# Designing a minibinder for pyridoxamine 5'-phosphate oxidase

How can a small helical protein hold on to a surface made largely of β-strands? This site on pyridoxamine 5'-phosphate oxidase from Nocardioides mixes nonpolar side chains, which favor burial, with polar groups and exposed backbone, which need hydrogen-bond partners once water is displaced. A 63-residue minibinder has to suit both.

Target sequence: MSIPVEIADLAAALEDFGAGYLLTVSTSAGVKAVTVEPTLEGGTLLVRAPGRGTLANLAAHEAVTVLFPPREPRGHTLLVDGTATACGDTGEDVRVEPTGAVLHRPADHADGPPAPGAGGCGHDCTPVT

Starting binder: MSFAEYMLAGGSPVFRRVVEELGLEEPSEKAFDGFIAAVLRAVREGRDEVTSEELRRYIEAYS

Structure prediction before any mutation:
Amino acid sequence: MSIPVEIADLAAALEDFGAGYLLTVSTSAGVKAVTVEPTLEGGTLLVRAPGRGTLANLAAHEAVTVLFPPREPRGHTLLVDGTATACGDTGEDVRVEPTGAVLHRPADHADGPPAPGAGGCGHDCTPVT
Amino acid sequence: MSFAEYMLAGGSPVFRRVVEELGLEEPSEKAFDGFIAAVLRAVREGRDEVTSEELRRYIEAYS
Repeated sequence: MSIPVEIADLAAALEDFGAGYLLTVSTSAGVKAVTVEPTLEGGTLLVRAPGRGTLANLAAHEAVTVLFPPREPRGHTLLVDGTATACGDTGEDVRVEPTGAVLHRPADHADGPPAPGAGGCGHDCTPVT
Repeated sequence: MSFAEYMLAGGSPVFRRVVEELGLEEPSEKAFDGFIAAVLRAVREGRDEVTSEELRRYIEAYS
């Protein structure tokens, strides 16, 4: 389930989160996730020098998400979706144009995946104390 | 906002690209949850990349 965050409210929403991760897609369909400390400036996010691997991915595919993990296991993940282009004097930085943002929690659990097929919740969800 | 509304609004372009590259026909909210779980686990483990094989495994396990 996703709770929309208006771009105008993004500065306030970011105050509830720590470091972010810039997600980009490689040509092999992997996802690179590099730690970033984006600065919100005039409705865009400035990311300083995220690295050559990220820049290479963006040259092929401009689509990005900036992911901010929950600070608590049951918390929401902030997802800022958008497109990104290289910027700065030598093209080493990235500017993200947000197209939308949501606060997201998994429908079935907040702590991350259980082991596939283990059914741990089914056995452990009934302890009585 | 429902997952369908999120996707119709152009949500998660990275996930959409991954789904396209993996050849999945109809991404579900559970597939998206699997994608997010794979990324969250990687960053919590200090990794900076999730392979396409790991993404597929999480998406399939959640779907």

All structures here are models, and the effects on binding are computed estimates that no experiment has tested. Each round mutates the parent sequence, meaning the best binder so far, and is compared with it.

## Round 1: S12L, F35T, L55V

The binder's Ser12 hydrogen-bonds through its backbone to target Asp81, Phe35 grazes target Leu23 and Val31, and Leu55 rests on target Gly30 and Val31. What happens when the first grows and the others shrink?

Prediction: Binding is much weaker, and the parent sequence stays. Leu12 keeps the backbone bond, but Thr35 has no stable contact and Val55 only brushes Val31. Lost nonpolar packing or crowding at position 12 could be responsible.

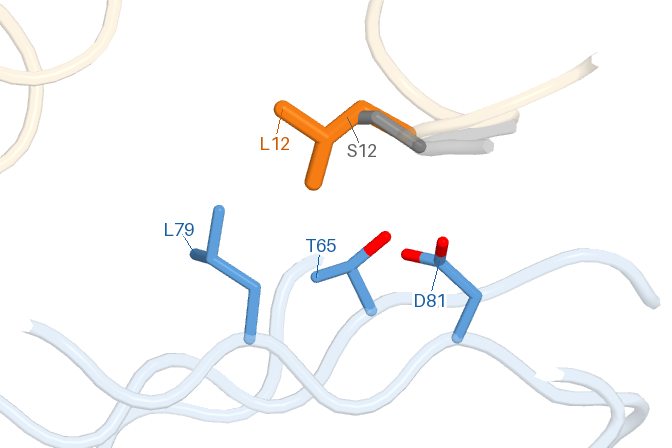
S12L near target Thr65, Leu79 and Asp81, with the old side chain gray, the new one orange and target residues blue. Here and below, any dashes link polar atoms that lie close in one sampled model; the discussion ignores those that don't recur across predictions.

## Round 2: M1L, F32W, V43M

On the binder, Met1 pairs its backbone with target Ser2 and touches target Pro4. Phe32 lies against target Leu79 and His104, and Val43 against target Tyr21. How do different nonpolar shapes fare?

Prediction: The set is deleterious and is dropped. Leu1 adds packing on Ser2 and Met43 reaches target Ala33, but Trp32 loses His104. The larger ring may fit poorly, though its effect is not isolated.

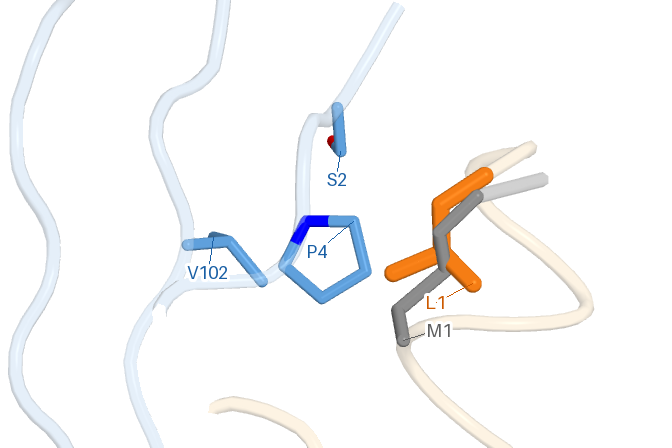
M1L beside target Ser2, Pro4 and Val102.

## Round 3: S28T, S52A

Binder Ser28 has no lasting contact with the target, while Ser52 sits against target Ala29. Do these small changes matter?

Prediction: They are neutral, so the parent sequence stands. Thr28 still makes no stable contact and Ala52 still meets Ala29, suggesting that the hydroxyl at position 52 is dispensable.

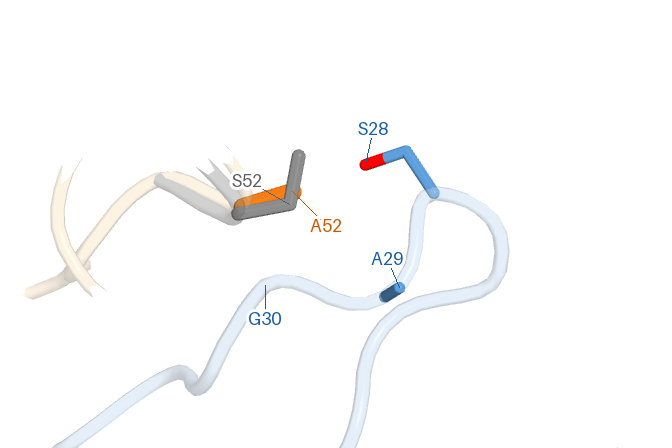
S52A with target Ser28, Ala29 and Gly30.

## Round 4: Y6K, S12N

Binder Tyr6 hydrogen-bonds to target Asp81 and leans on target Val102, while the backbone of Ser12 also bonds to Asp81. What do lysine and asparagine offer this acidic spot?

Prediction: The mutant binds worse and is set aside. Asn12 bonds to target Thr65 and Asp81, but Lys6 finds no steady partner. A flexible positive side chain seems a poor substitute for a ring that both packs and donates a hydrogen bond.

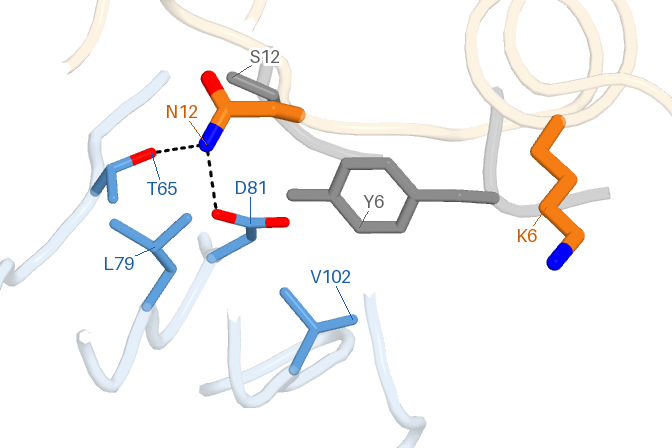
S12N and Y6K near target Thr65, Leu79, Asp81 and Val102.

## Round 5: R17T, S52Y

The binder's Arg17 lies against target Val25 and His61, hydrogen-bonding to the latter, and Ser52 touches target Ala29. What follows from shortening one and enlarging the other?

Prediction: Binding is about the same, and neither mutation is kept. Thr17 retains the packing without the hydrogen bond. Tyr52 spreads over target Ser28 to Gly30 and bonds to the backbone of target Ser26 and Ala29, but binder Glu21 and Leu55 lose contacts, possibly offsetting that.

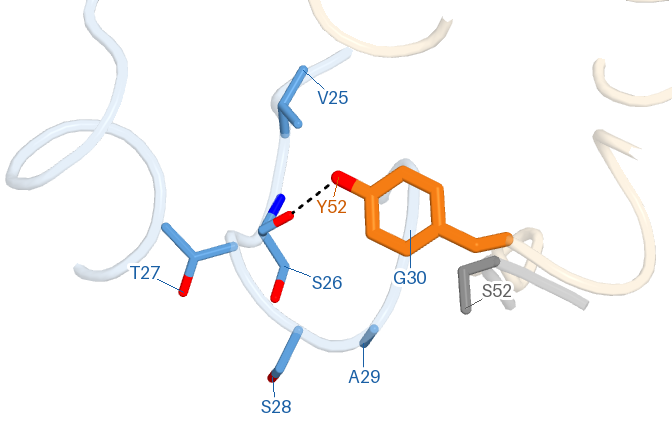
S52Y along the target stretch from Val25 to Gly30.

## Round 6: P13N, L40Q, V50K

Binder Pro13 sits on target Ala63 and Asp81, Leu40 covers target Leu67 and Pro69, and Val50 pairs its backbone with target Val31. How does the interface take three polar replacements?

Prediction: They are strongly damaging and are discarded. Asn13 gains several hydrogen bonds and Lys50 keeps the backbone pairing, but Gln40 only skims the nonpolar patch. The new bonds may not repay the loss of leucine's packing and proline's rigidity.

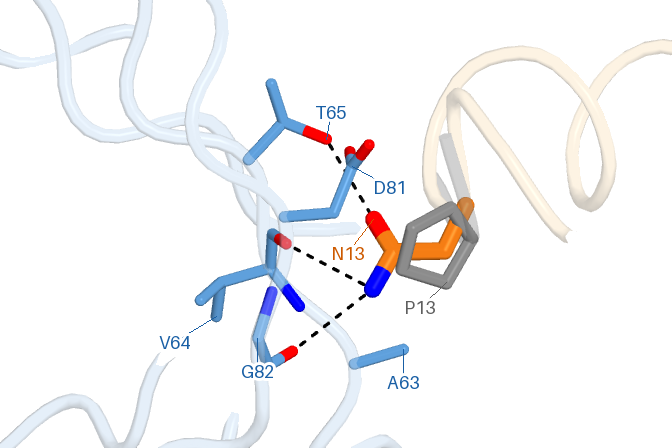
P13N among target Ala63, Val64, Thr65, Asp81 and Gly82.

## Round 7: E21R, S52A

Binder Glu21 and Ser52 both touch target Ala29. What comes of reversing one's charge and removing the other's hydroxyl?

Prediction: Binding is stronger, and this becomes the parent sequence. Both residues still meet Ala29, and Arg21 adds a hydrogen bond to the backbone of target Thr27. Since S52A was part of a neutral pair in round 3, arginine is the likelier contributor, although it is not tested alone.

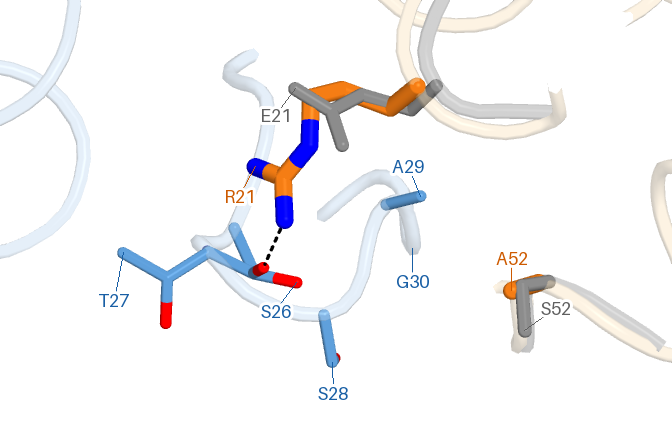
S52A and E21R beside target residues Ser26 to Gly30.

## Round 8: M1Q, S12A, R17L

The binder's Met1 contacts target Ser2 and Pro4, Ser12 bonds through its backbone to target Asp81, and Arg17 rests on target Val25 and His61. What if the terminus becomes more polar and the other two less so?

Prediction: The combination is beneficial, and all three mutations enter the parent sequence. Gln1 loses Pro4 but keeps its backbone bond, while Ala12 and Leu17 preserve the earlier contacts. Binder Tyr6 now also touches target Ser2. These modest shifts do not clearly explain the gain.

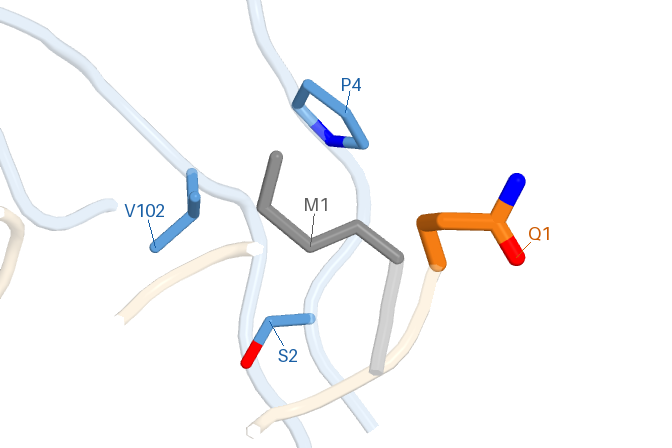
M1Q with target Ser2, Pro4 and Val102.

## Round 9: Q1M, L17R, K30R

Binder Gln1 bonds to the backbone of target Ser2, Leu17 covers target Val25 and His61, and Lys30 has no steady partner. What happens when two positions revert and lysine becomes arginine?

Prediction: The change is neutral and is not adopted. Met1 regains target Pro4, Arg17 packs as leucine does, and Arg30 forms a salt bridge with target Asp108. This hints that Ala12 matters most in round 8, unless the salt bridge masks a loss.

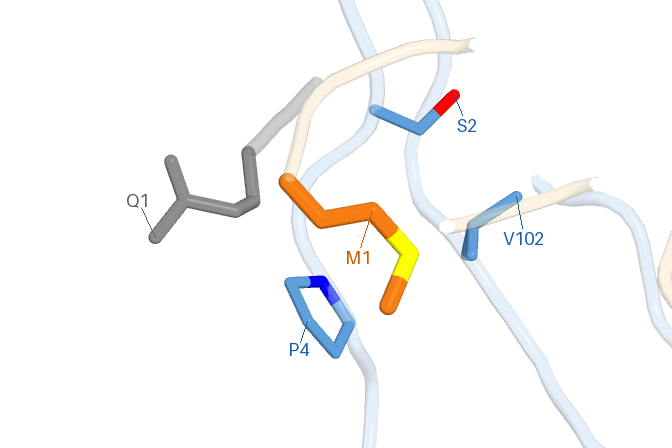
Q1M next to target Ser2, Pro4 and Val102.

## Round 10: D33L, R47F, Y62V

Binder Asp33 hydrogen-bonds to target His104 and the backbone of target Ala107, and touches target Pro106. Arg47 grazes target Ala33, and Tyr62 lies on target Pro114. How do nonpolar replacements perform?

Prediction: The mutant is far less likely to bind and is rejected. Leu33 keeps only Pro106, while Phe47 and Val62 make no stable contact. Losing aspartate's hydrogen bonds is a plausible cause, since leucine cannot accept them.

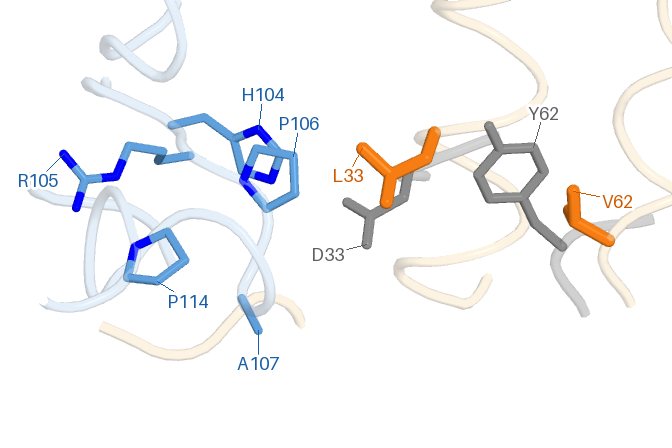
D33L and Y62V with target His104, Arg105, Pro106, Ala107 and Pro114.

## Round 11: Y6F, Y58H

Binder Tyr6 touches target Ser2 and Val102 and bonds to target Asp81, while Tyr58 rests on target Pro116. Can other rings stand in?

Prediction: Binding is weaker, so both tyrosines stay. Phe6 keeps only Val102, and His58 loses steady contact. The missing hydroxyl at position 6 probably matters, though the lost packing on proline may too.

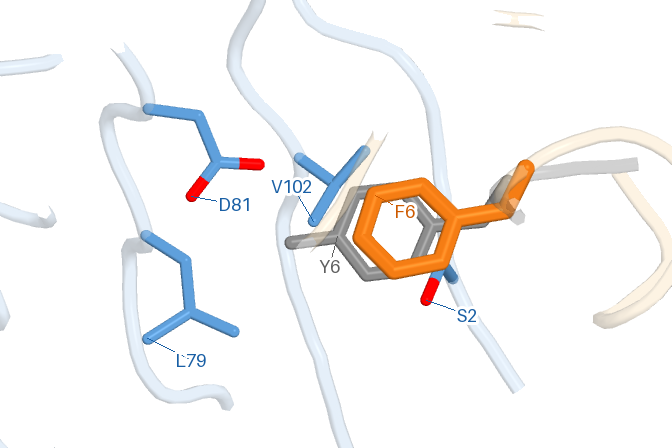
Y6F near target Ser2, Leu79, Asp81 and Val102.

## Round 12: Y6V, P13R, Y62I

Binder Tyr6 and Pro13 both contact target Asp81, and Tyr62 lies on target Pro114. What results from opening all three rings into chains?

Prediction: The set is highly deleterious and goes no further. Arg13 bonds to Asp81 and the backbone of target Gly82, but Val6 cannot bond to Asp81 through its side chain and Ile62 leaves Pro114. Binder Ile36, Val39 and Leu40 also lose contacts with target leucines, suggesting that the central helix sits less snugly.

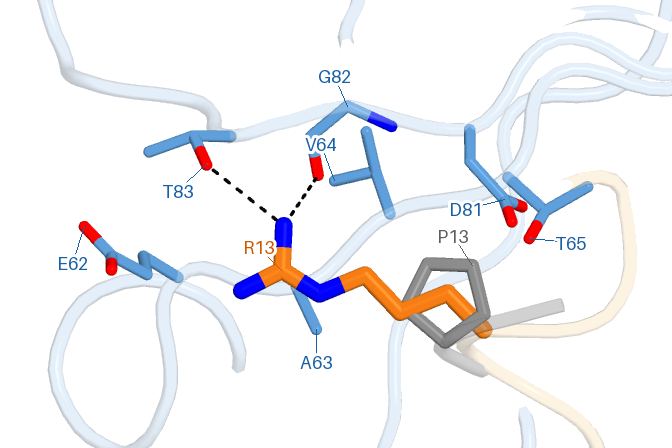
P13R near target Ala63, Thr65, Asp81 and Gly82.

## Round 13: Q1G, F3M, L55M

Binder Gln1 bonds to the backbone of target Ser2, which Phe3 just brushes. Leu55 covers target Gly30 and Val31. What does added flexibility do?

Prediction: It is tolerated, with no gain to carry forward. Gly1 loses contact, Met3 settles against Ser2, and Met55 keeps Val31. The terminal backbone bond appears dispensable, and methionine may be long enough to do leucine's job.

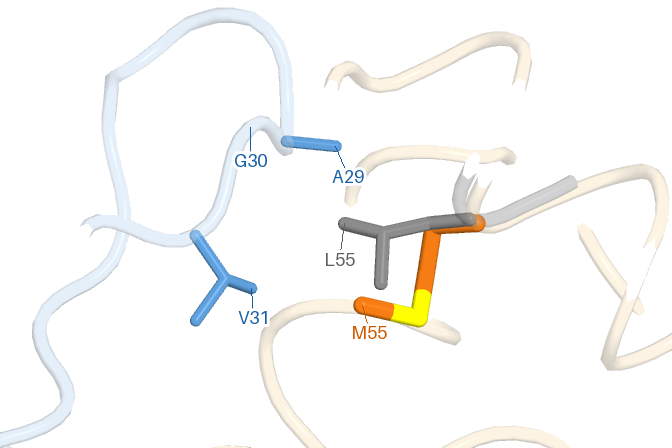
L55M beside target Ala29, Gly30 and Val31.

## Round 14: E29Y, A52I

Binder Glu29 bonds to the backbone of target Met1 and touches target Ala107, while Ala52 meets target Ala29. What does extra bulk bring?

Prediction: Binding is essentially unchanged, as is the parent sequence. Tyr29 adds contacts with target His104, Arg105 and Pro106, and Ile52 stays on Ala29. Contacts lost along the binder's second helix may cancel any benefit.

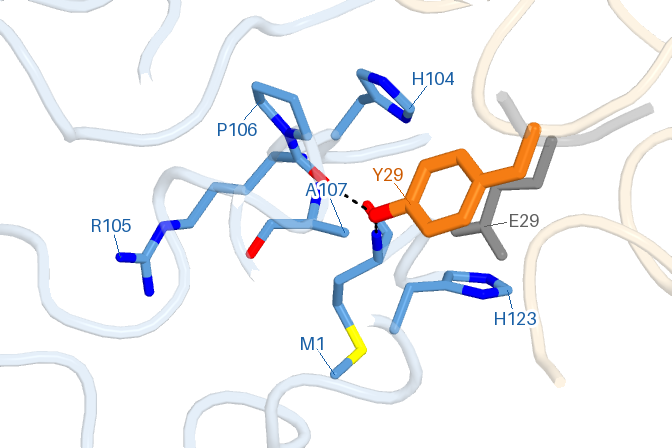
E29Y with target Met1, His104, Arg105, Pro106 and Ala107.

## Round 15: Y6R, P13R

Binder Tyr6 bonds to target Asp81 and touches target Ser2 and Val102, while Pro13 rests on Asp81. How do two arginines fare near this carboxylate?

Prediction: The mutant binds worse and is not retained. Arg6 touches only Ser2. Arg13 bonds to target Gly82 and, through its backbone, to Asp81, but neither arginine forms a salt bridge. Opposite charge apparently cannot make up for the original shapes.

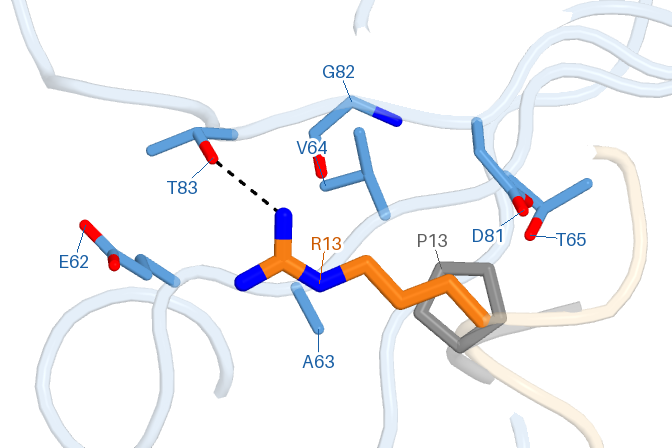
P13R with target Ala63, Val64, Asp81 and Gly82.

## Round 16: V14I, F32L, Y62H

Binder Val14 nestles among target Leu23, Val25, Val64 and Thr65. Phe32 covers target Leu79 and His104, and Tyr62 meets target Pro114. Are these sizes adjustable?

Prediction: The mutations are neutral together and are left behind. Ile14 reaches more neighbors, Leu32 keeps only His104, and His62 leaves Pro114. Losing that proline contact is therefore unlikely, on its own, to explain rounds 10 and 12.

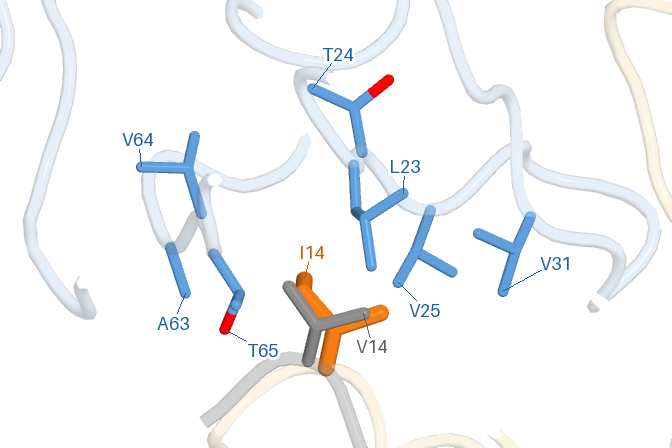
V14I among target Leu23, Val25, Val31, Val64 and Thr65.

## Round 17: Q1I, A52L

Binder Gln1 pairs its backbone with target Ser2, and Ala52 touches target Ala29. What do larger aliphatic groups do here?

Prediction: The pair is damaging, and the parent sequence holds. Ile1 adds packing on target Ser2 and Pro4, and Leu52 stays on Ala29, while binder Tyr6, Val14 and Val18 each lose a contact. Bulk is tolerated at position 52 in rounds 5 and 14, so suspicion falls on a branched residue at position 1, as in round 2.

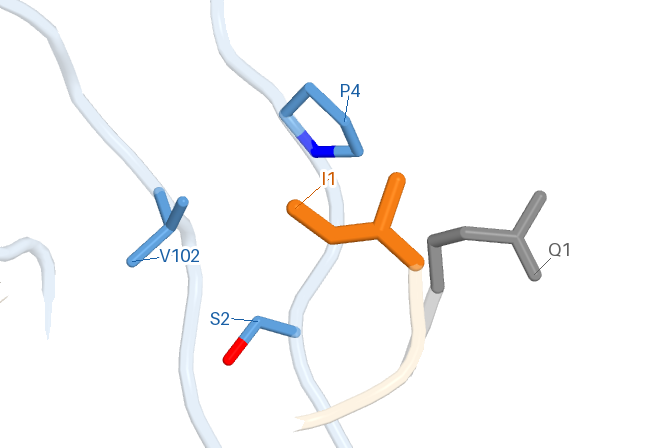
Q1I beside target Ser2, Pro4 and Val102.

## What this target wants from a binder

The best design comes from round 8 and carries M1Q, S12A, R17L, E21R and S52A. It is predicted to bind better than the starting binder, with a confidently modeled interface.

Final binder: QSFAEYMLAGGAPVFRLVVERLGLEEPSEKAFDGFIAAVLRAVREGRDEVTAEELRRYIEAYS

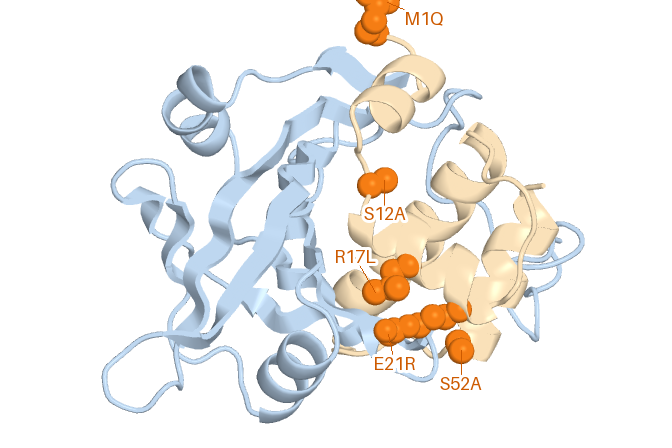
The final complex, with the target pale blue, the binder pale orange and side chains that differ from the start as orange spheres.

The predictions favor nonpolar side chains over the target's strands. Binder Val14 and Val39 cover target Leu23, Phe32 and Ile36 cover target Leu79, Leu40 meets target Leu67 and Pro69, and Leu55 meets target Val31. Binder Asp48 and Val50 add backbone pairing with target Ala33 and Val31.

Around target Asp81, the models prefer tyrosine at binder position 6, a small residue at 12 and proline at 13. They also favor a hydrogen-bond acceptor, Asp33, facing target His104 and Ala107. Arginine at 21 accompanies a predicted gain, while positions 17, 29 and 52 accept varied side chains.

Because mutations come in groups, these preferences remain inferences. The predictions argue against replacing binder Tyr6, Pro13 or Asp33, enlarging position 12, making position 40 polar, or placing leucine or isoleucine at position 1. They also caution against valuing new contacts without checking what is lost elsewhere.